A helical protein surface poses a chemical problem: its aromatic and aliphatic side chains lie among polar and charged ones, and a binder must cover the oily groups without stranding the others away from water. Here that surface belonged to a bacterial zinc transporter, and the binder was an 85-residue minibinder. All structures and binding effects were computed rather than measured, so they may be mistaken.

Target sequence: MSHHDHDDHHHNDGHAHAHSHSHHHDHAPAEMSFPEKMIKLLDHWIKHNDEHAKTYKGWADQARQNHLGRAALLIEEAAAMNLAVNEKFEQARALVDKK

Starting binder: KKKKKKDDRDEREEIEELLEIVKEILRLLKAQAKALYRIQSEMKNGGDKDFSKAIEKIIKELMKFLKFIIDELEKFLKEYFDKKQ

Folding the sequences together gives this model.
């Protein structure tokens, strides 16, 4: 059951992050429209923010392993703001992609 | 009628709405940096030098990301307005 609705298909659209089809006809040859350029830029920013979230989680895990649970909680709170940032990136992406 | 001319006007309104969303993103990232600076100061005063350094690195990564967003957006807007002229 969890094999189809775990956001995995969202994430795996997935194929969003390493698919050869991206050079296929995903963008106009020679010239991209403003929406196409903005979508690529937003996708890049989302990936970058995801790497930041992974970095924050790694530091929180290290803090917890070193018995600094209070620091880990505080870092996780900062990481939660990263989720809000990605939600806003995705809102911007949906705005541009609708047109 | 919604062909090129009206699409250009709609595109500008979309750009303005997009910029407001990005401004909110930058505000959130700045708030995150301020929270992390406070945490770093508390850990530095509490003698947790290793974790103070770890948080400092996180803040530097966050500030780089913030600058990256601003620089890329400015570059993109310059290209957009230059092409429209």
């Amino acid at each position: 059951m969890s094999h189809h609705d775990h956001d995995d298909h969202h994430h795996n659209d997935g194929h969003a992050h390493a698919h050869s089809h991206s050079h296929h006809h995903d963008h106009a040859p020679a010239e991209m429209s403003f929406p196409e350029k903005m979508i690529k830029l937003l996708d890049h920013w989302i990936k970058h923010n995801d790497e930041h979230a992974k970095t924050y989680k790694g530091w929180a895990d290290q803090a917890r392993q070193n018995h600094l649970g209070r620091a880990a909680l505080l870092i996780e709170e900062a990481a939660a703001m990263n989720l809000a940032v990605n939600e806003k990136f995705e809102q911007a992406r949906a705005l541009v992609d609708k047109k | 009628k919604k062909k090129k001319k009206k699409d250009d006007r709609d595109e500008r309104e979309e750009i303005e709405e997009l910029l407001e969303i990005v401004k909110e993103i930058l505000r959130l990232l700045k708030a995150q940096a301020k929270a992390l600076y406070r945490i770093q100061s508390e850990m530095k005063n509490g003698g947790d030098k290793d974790f103070s350094k770890a948080i400092e690195k996180i803040i530097k990564e966050l500030m780089k990301f913030l600058k990256f967003i601003i620089d890329e957006l400015e570059k993109f807007l310059k290209e957009y307005f230059d092409k429209k002229q």

Each variant was built on the best design so far, called the reference, and compared with it. Mutations were always in the binder.

## Variant 1: position 25

The first mutation put phenylalanine in place of Ile25, in the binder's first helix. The starting design had no reliable placement on the target, so Ile25 had no known partners. The predicted binding outcome was a loss. The variant could not be placed reliably either, leaving no contacts to explain the result, and it was dropped.

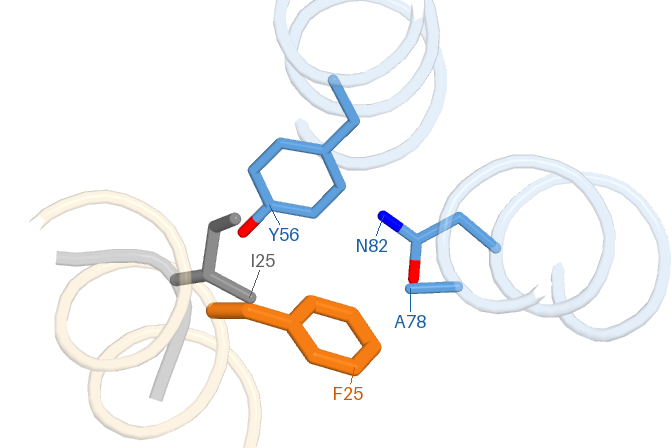
Phenylalanine (orange) in place of Ile25 (gray), with target Tyr56, Ala78 and Asn82 (blue) and the old binder overlaid on the new pose. Throughout, dashed lines are the polar contacts of just the one model drawn; the text goes by what most predictions agree on, which may be fewer bonds.

## Variant 2: position 72

Tyrosine went in place of Glu72, a second-helix residue also without known partners. This variant looked like a worse binder than the reference in the prediction. Its position on the target remained uncertain, so the cause was unclear, and Glu72 stayed.

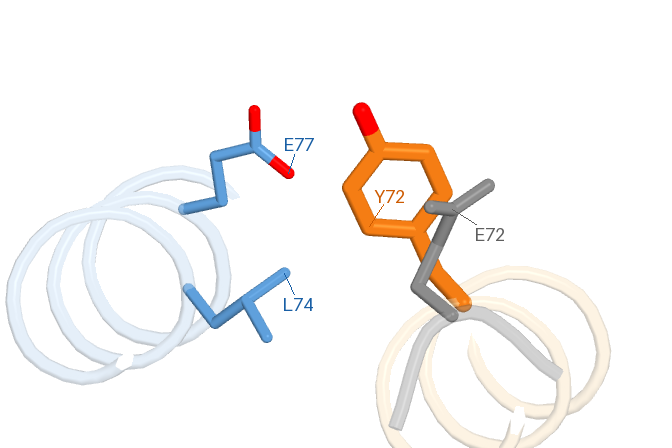
Tyrosine in place of Glu72, with target Leu74 and Glu77 and the old binder overlaid on the new pose.

## Variant 3: position 10

Next came tryptophan in place of Asp10, early in the first helix and likewise without assignable contacts. Interaction with the target was predicted to be strongly favoured. The binder now had a well-defined pose, with Trp10 against target Phe34, Pro35, Val96 and Lys99. A broad indole ring probably covered this largely nonpolar patch as a small carboxylate could not. This became the reference.

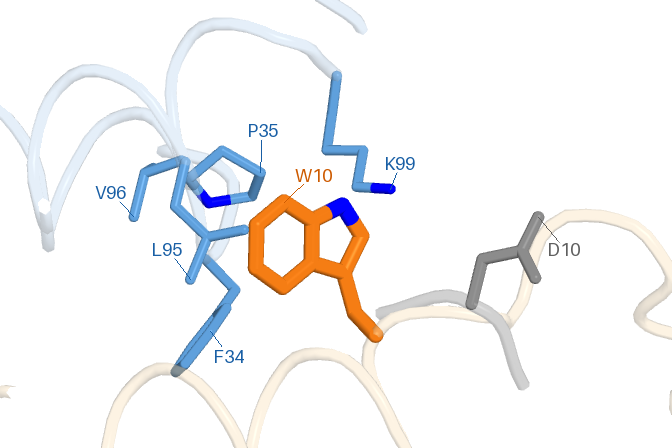
Tryptophan in place of Asp10, with target Phe34, Pro35, Val96 and Lys99.

## Variant 4: position 80

Lysine was tried in place of Tyr80, which lay against target Phe34 near the end of the second helix. The computed outcome was a large loss. The binder no longer settled into a reliable pose, suggesting that a flexible, charged chain was a poor substitute for ring-against-ring packing. Tyr80 was kept.

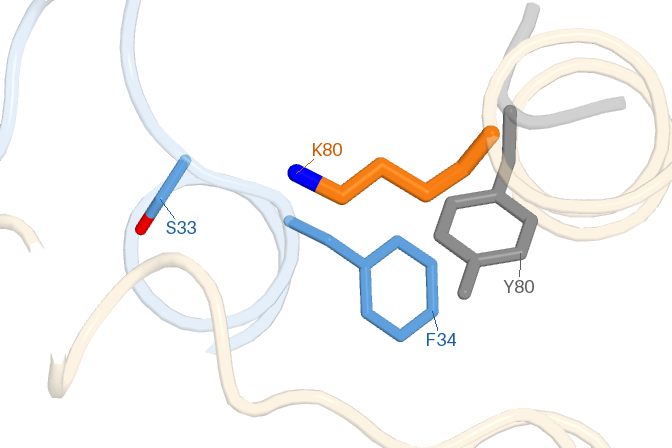
Lysine in place of Tyr80, overlaid on the earlier pose, with target Ser33 and Phe34.

## Variant 5: positions 62 and 73

This variant had phenylalanine in place of Leu62 and arginine in place of Leu73. The former leucine grazed target His52 and Tyr56, the latter target Met38. The model made it a worse binder than the reference. Phe62 packed against His52 and Tyr56, but Arg73 found no lasting partner, and binder Trp10 left target Phe34. Either the added bulk or the charge could have been responsible, and neither mutation was kept.

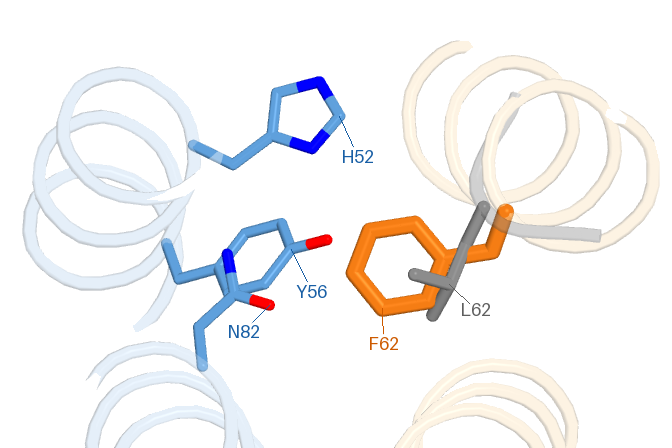
Phenylalanine in place of Leu62, with target His52, Tyr56 and Asn82.

## Variant 6: positions 14 and 65

Aspartate in place of Glu14 was paired with tryptophan in place of Phe65. Glu14 had a salt bridge to target Lys99, while Phe65 sat among target Trp45, His48, Asn49, His52 and Phe89. Interaction was predicted to be strongly disfavoured, and no dependable pose remained. Tryptophan may have been too large for that enclosed space, although its effect could not be separated from the aspartate's. The reference stood.

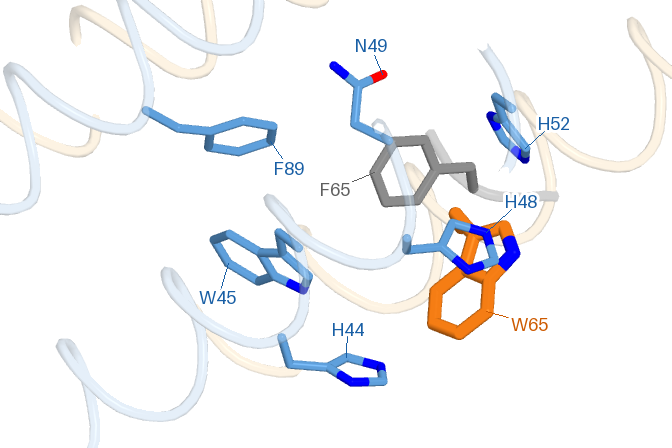
Tryptophan in place of Phe65, overlaid on the earlier pose, with target Trp45, His48, His52 and Phe89.

## Variant 7: position 32

Leucine went in place of Gln32, in the first helix. The glutamine touched target Tyr56 and Met81 and hydrogen-bonded to target Asn82 and the backbone of Ala78. The predicted outcome was a gain. Leu32 packed against Ala78, Met81 and Asn82, while binder Leu18 reached target Phe34 and Leu95. Buried hydrogen bonds often only repay the cost of shedding water, so nonpolar packing probably offered more here. This became the reference.

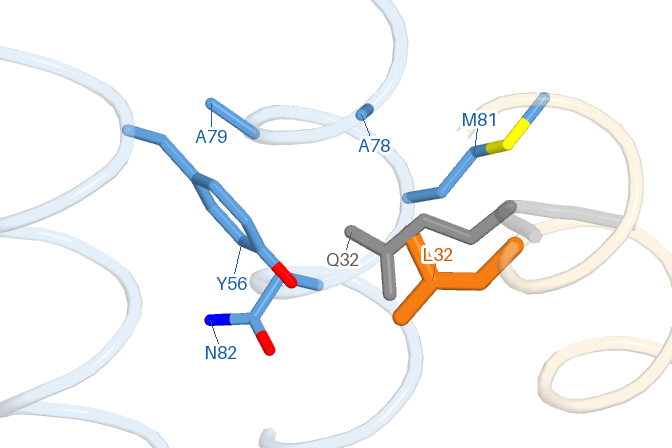
Leucine in place of Gln32, with target Tyr56, Ala78, Met81 and Asn82.

## Variant 8: position 54

Glutamate was tried in place of Ala54, which rested on target Trp59 near the start of the second helix. In the model, the variant looked like neither a better nor a worse binder. Glu54 still touched Trp59, perhaps through its methylene groups, with the charge left in water. The alanine stayed.

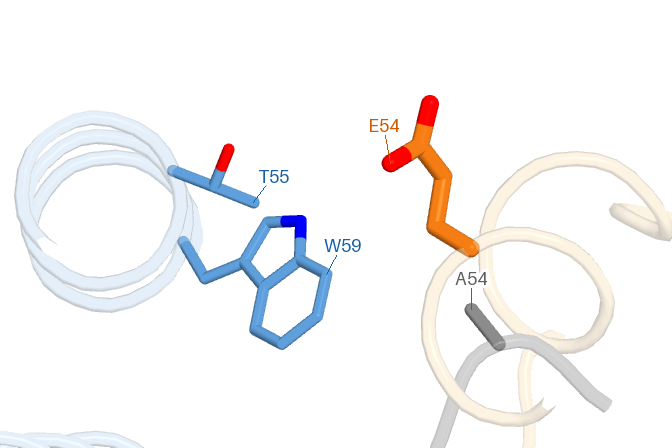
Glutamate in place of Ala54, with target Thr55 and Trp59.

## Variant 9: positions 9 and 36

The first helix received phenylalanine in place of Arg9 and tyrosine in place of Leu36. Arg9 made a backbone hydrogen bond with target Lys99, and Leu36 leaned on target Tyr56. Interaction was computed to be strongly disfavoured. Phe9 kept the hydrogen bond and added packing on Lys99, but Tyr36 made no stable contact. Losing the leucine's fit was a plausible, unproven cause, and both mutations were discarded.

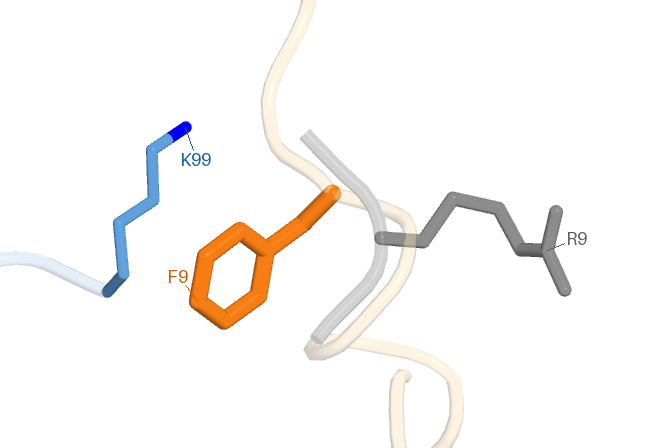
Phenylalanine in place of Arg9, with target Lys99.

## Variant 10: positions 31 and 38

Tyrosine in place of Ala31 came with leucine in place of Arg38. Ala31 touched target Met81, and Arg38 only brushed target Leu74 and Glu77. The predicted outcome was a large loss. Tyr31 still met Met81 and Leu38 still brushed Leu74, so the contacts explained little, though a positive charge near Glu77 was gone. The reference was unchanged.

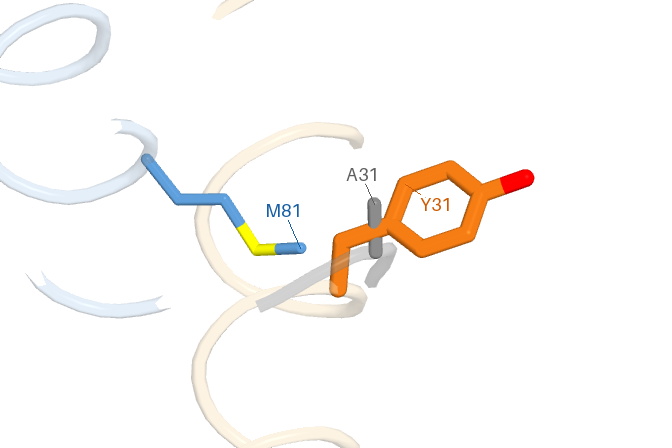
Tyrosine in place of Ala31, with target Met81.

## Variant 11: positions 55 and 76

The second helix received phenylalanine in place of Ile55, which contacted target Trp59, and methionine in place of Phe76, which contacted target Phe34. The variant looked like a better binder in the prediction. The pose shifted, with Phe55 bridging target Trp59 and Ile75, and Met76 lying along target Phe34, Lys37, Met38 and Leu41. A broader ring at one end and a pliable chain at the other probably improved the fit, despite the loss of binder Glu14's salt bridge. The pair was carried forward together.

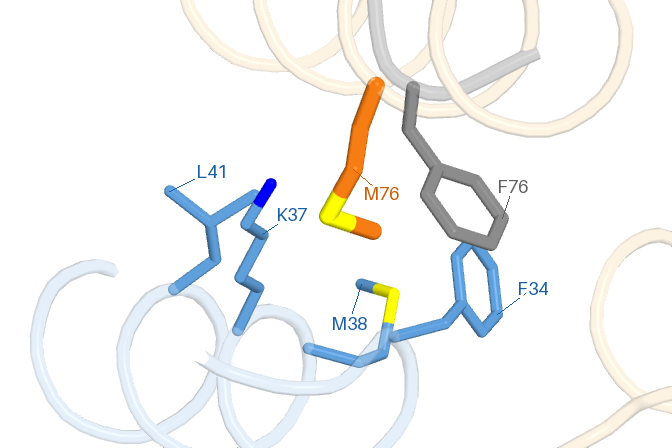
Methionine in place of Phe76, with target Phe34, Lys37, Met38 and Leu41.

## Variant 12: positions 18 and 39

Alanine went in place of Leu18, and valine in place of Ile39. Leu18 touched target Met38, Ala92 and Val96, and Ile39 touched target Leu74 and Ile75. Interaction was predicted to be essentially unaffected. Val39 kept the same partners, while Ala18 met target Ala92 and Leu95. The binder shifted, bringing its Ile15 and Leu19 onto target Phe34, which may have offset the smaller side chains. Neither mutation was adopted.

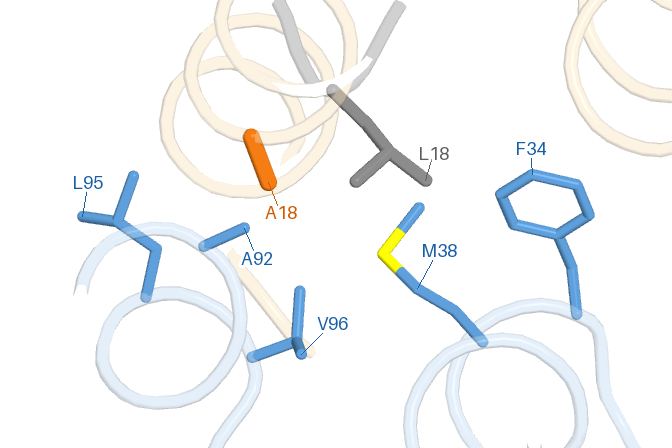
Alanine in place of Leu18, with target Met38, Ala92, Leu95 and Val96.

## Variant 13: positions 39 and 51

Leucine in place of Ile39 was combined with tyrosine in place of Phe51. Ile39 lay on target Leu74 and Ile75, and Phe51 among target Trp59, Gln62, Ala63 and Leu68. The computed outcome was a loss. Tyr51 hydrogen-bonded to target Asn66 and the backbone of Gln62 and Ala63, but both it and binder Phe55 lost Trp59, and Leu39 lost Ile75. The new polar bonds apparently did not make up for that packing, and the pair was dropped.

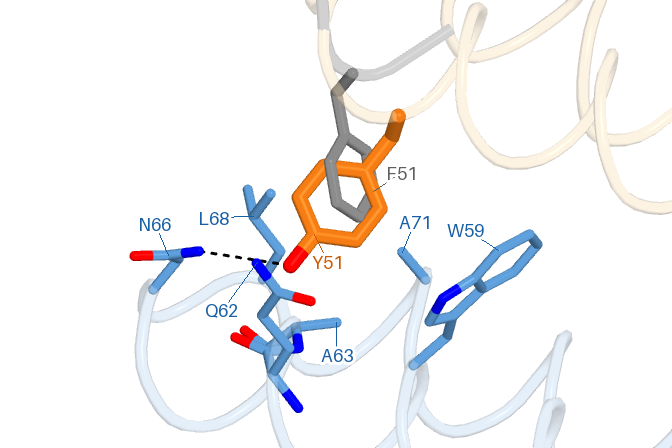
Tyrosine in place of Phe51, with target Trp59, Gln62, Ala63, Asn66 and Leu68.

## Variant 14: positions 14 and 66

This variant had threonine in place of Glu14, which touched target Lys99, and arginine in place of Leu66, which had no regular target partner. It was modelled as a better binder than the reference. Thr14 packed on target Leu95, while Arg66 stayed clear of the target. Binder Ile15 and Ile21 gained target Phe34 and Lys88 respectively, although Trp10 left Phe34 and Val96. The first helix may have seated better, but neither mutation could be credited alone. Both entered the reference.

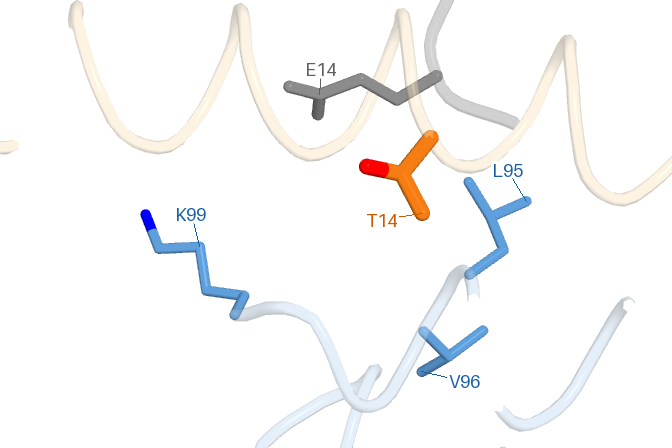
Threonine in place of Glu14, with target Leu95, Val96 and Lys99.

## Variant 15: position 54

Phenylalanine was tried in place of Ala54, still resting on target Trp59. Interaction was predicted to be disfavoured. Phe54 reached no additional partner, and binder Leu32, Ile58 and Phe65 lost target Tyr56, Thr55 and His52 respectively. Unlike the flexible glutamate tolerated earlier, a rigid ring may have nudged its neighbours out of position. Ala54 stayed.

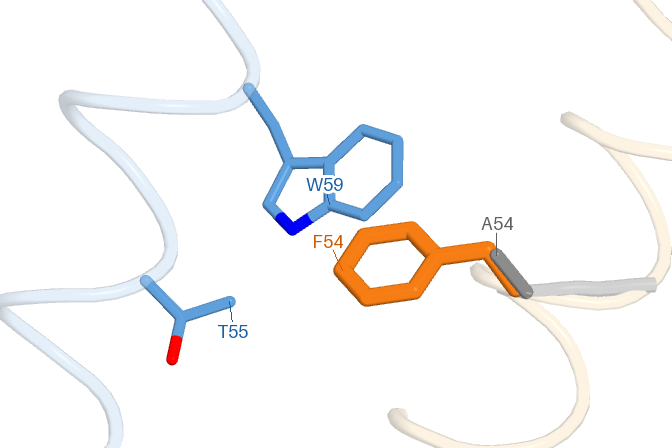
Phenylalanine in place of Ala54, with target Thr55 and Trp59.

## Variant 16: position 62

Aspartate went in place of Leu62, which made only light contact with target His52 and Tyr56. The predicted outcome was a large loss. Asp62 hydrogen-bonded to both, yet binder Leu32 and Ala35 lost target Asn82 and Met81 respectively. Partly burying a carboxylate probably cost more than those bonds returned, and the leucine was retained.

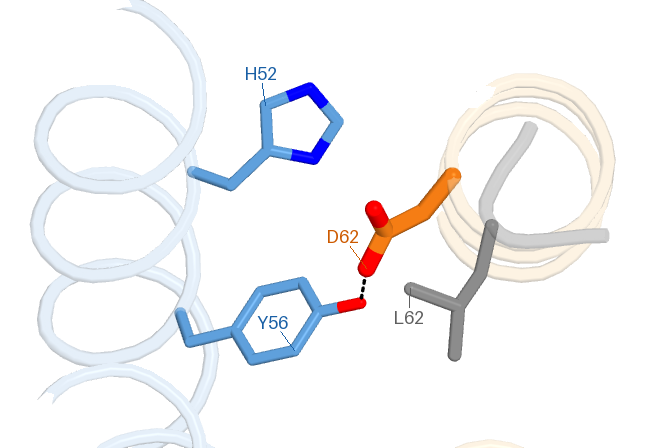
Aspartate in place of Leu62, with target His52 and Tyr56.

## Variant 17: positions 65 and 69

Tyrosine in place of Phe65 came with methionine in place of Ile69. Both original residues touched target Trp45 and Phe89, and Phe65 also met target His48, Asn49 and His52. The variant looked like a far worse binder in the prediction. Tyr65 hydrogen-bonded to target His44 and kept only Trp45 of the old partners, while Met69 kept only Phe89. Binder Leu77 and Tyr80 also left target Phe34. As with tryptophan, a larger, more polar ring may not have fitted, though neither was tested alone. The pair was discarded.

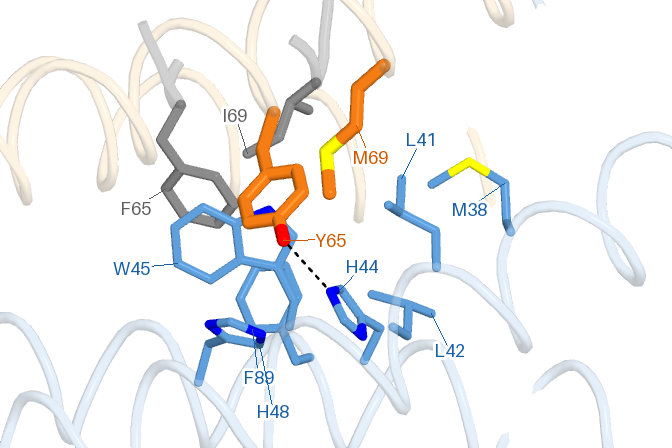
Tyrosine in place of Phe65 and methionine in place of Ile69, with target His44, Trp45, His48 and Phe89.

## What the target wanted

The best design was variant 14, carrying Trp10, Thr14, Leu32, Phe55, Arg66 and Met76. It had a well-defined modelled interface and was predicted to bind far better than the start.

Final binder: KKKKKKDDRWERETIEELLEIVKEILRLLKALAKALYRIQSEMKNGGDKDFSKAFEKIIKELMKFRKFIIDELEKMLKEYFDKKQ

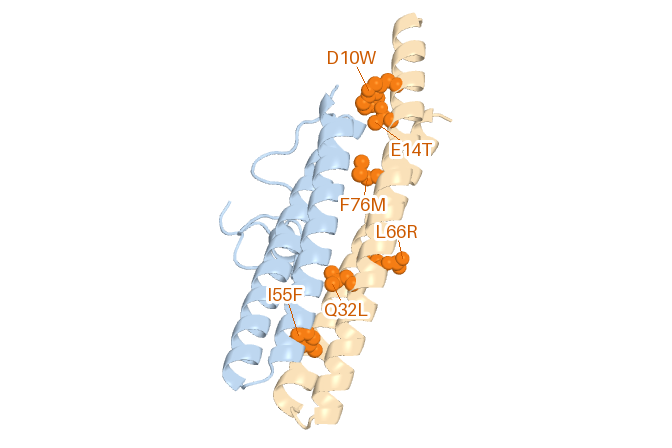
The final complex, with the target pale blue, the binder pale orange and side chains that differ from the start as orange spheres.

The predictions favoured nonpolar packing along both binder helices. At one end, they favoured tryptophan at position 10, beside target Pro35 and Lys99, and an aromatic ring at 80, on target Phe34, with flexible Met76 nearby. In the middle, the preferred design had leucine at 32 and 36 against target Tyr56, and Phe65 and Ile69 against target Trp45 and Phe89. At the other end, Phe51 and Phe55 covered target Trp59, with a branched aliphatic residue at 39 on target Leu74 and Ile75. Salt bridges joined binder Glu42 and Glu79 to target Arg70 and Lys37, but neither was tested.

The predictions argued against aspartate at 62, lysine at 80 and a bulky ring at 54. Less certainly, because they came in pairs, they argued against tyrosine at 31, 36, 51 or 65 and tryptophan at 65. Overall, they favoured well-fitted hydrophobic side chains over hydrogen bonds gained at the expense of packing.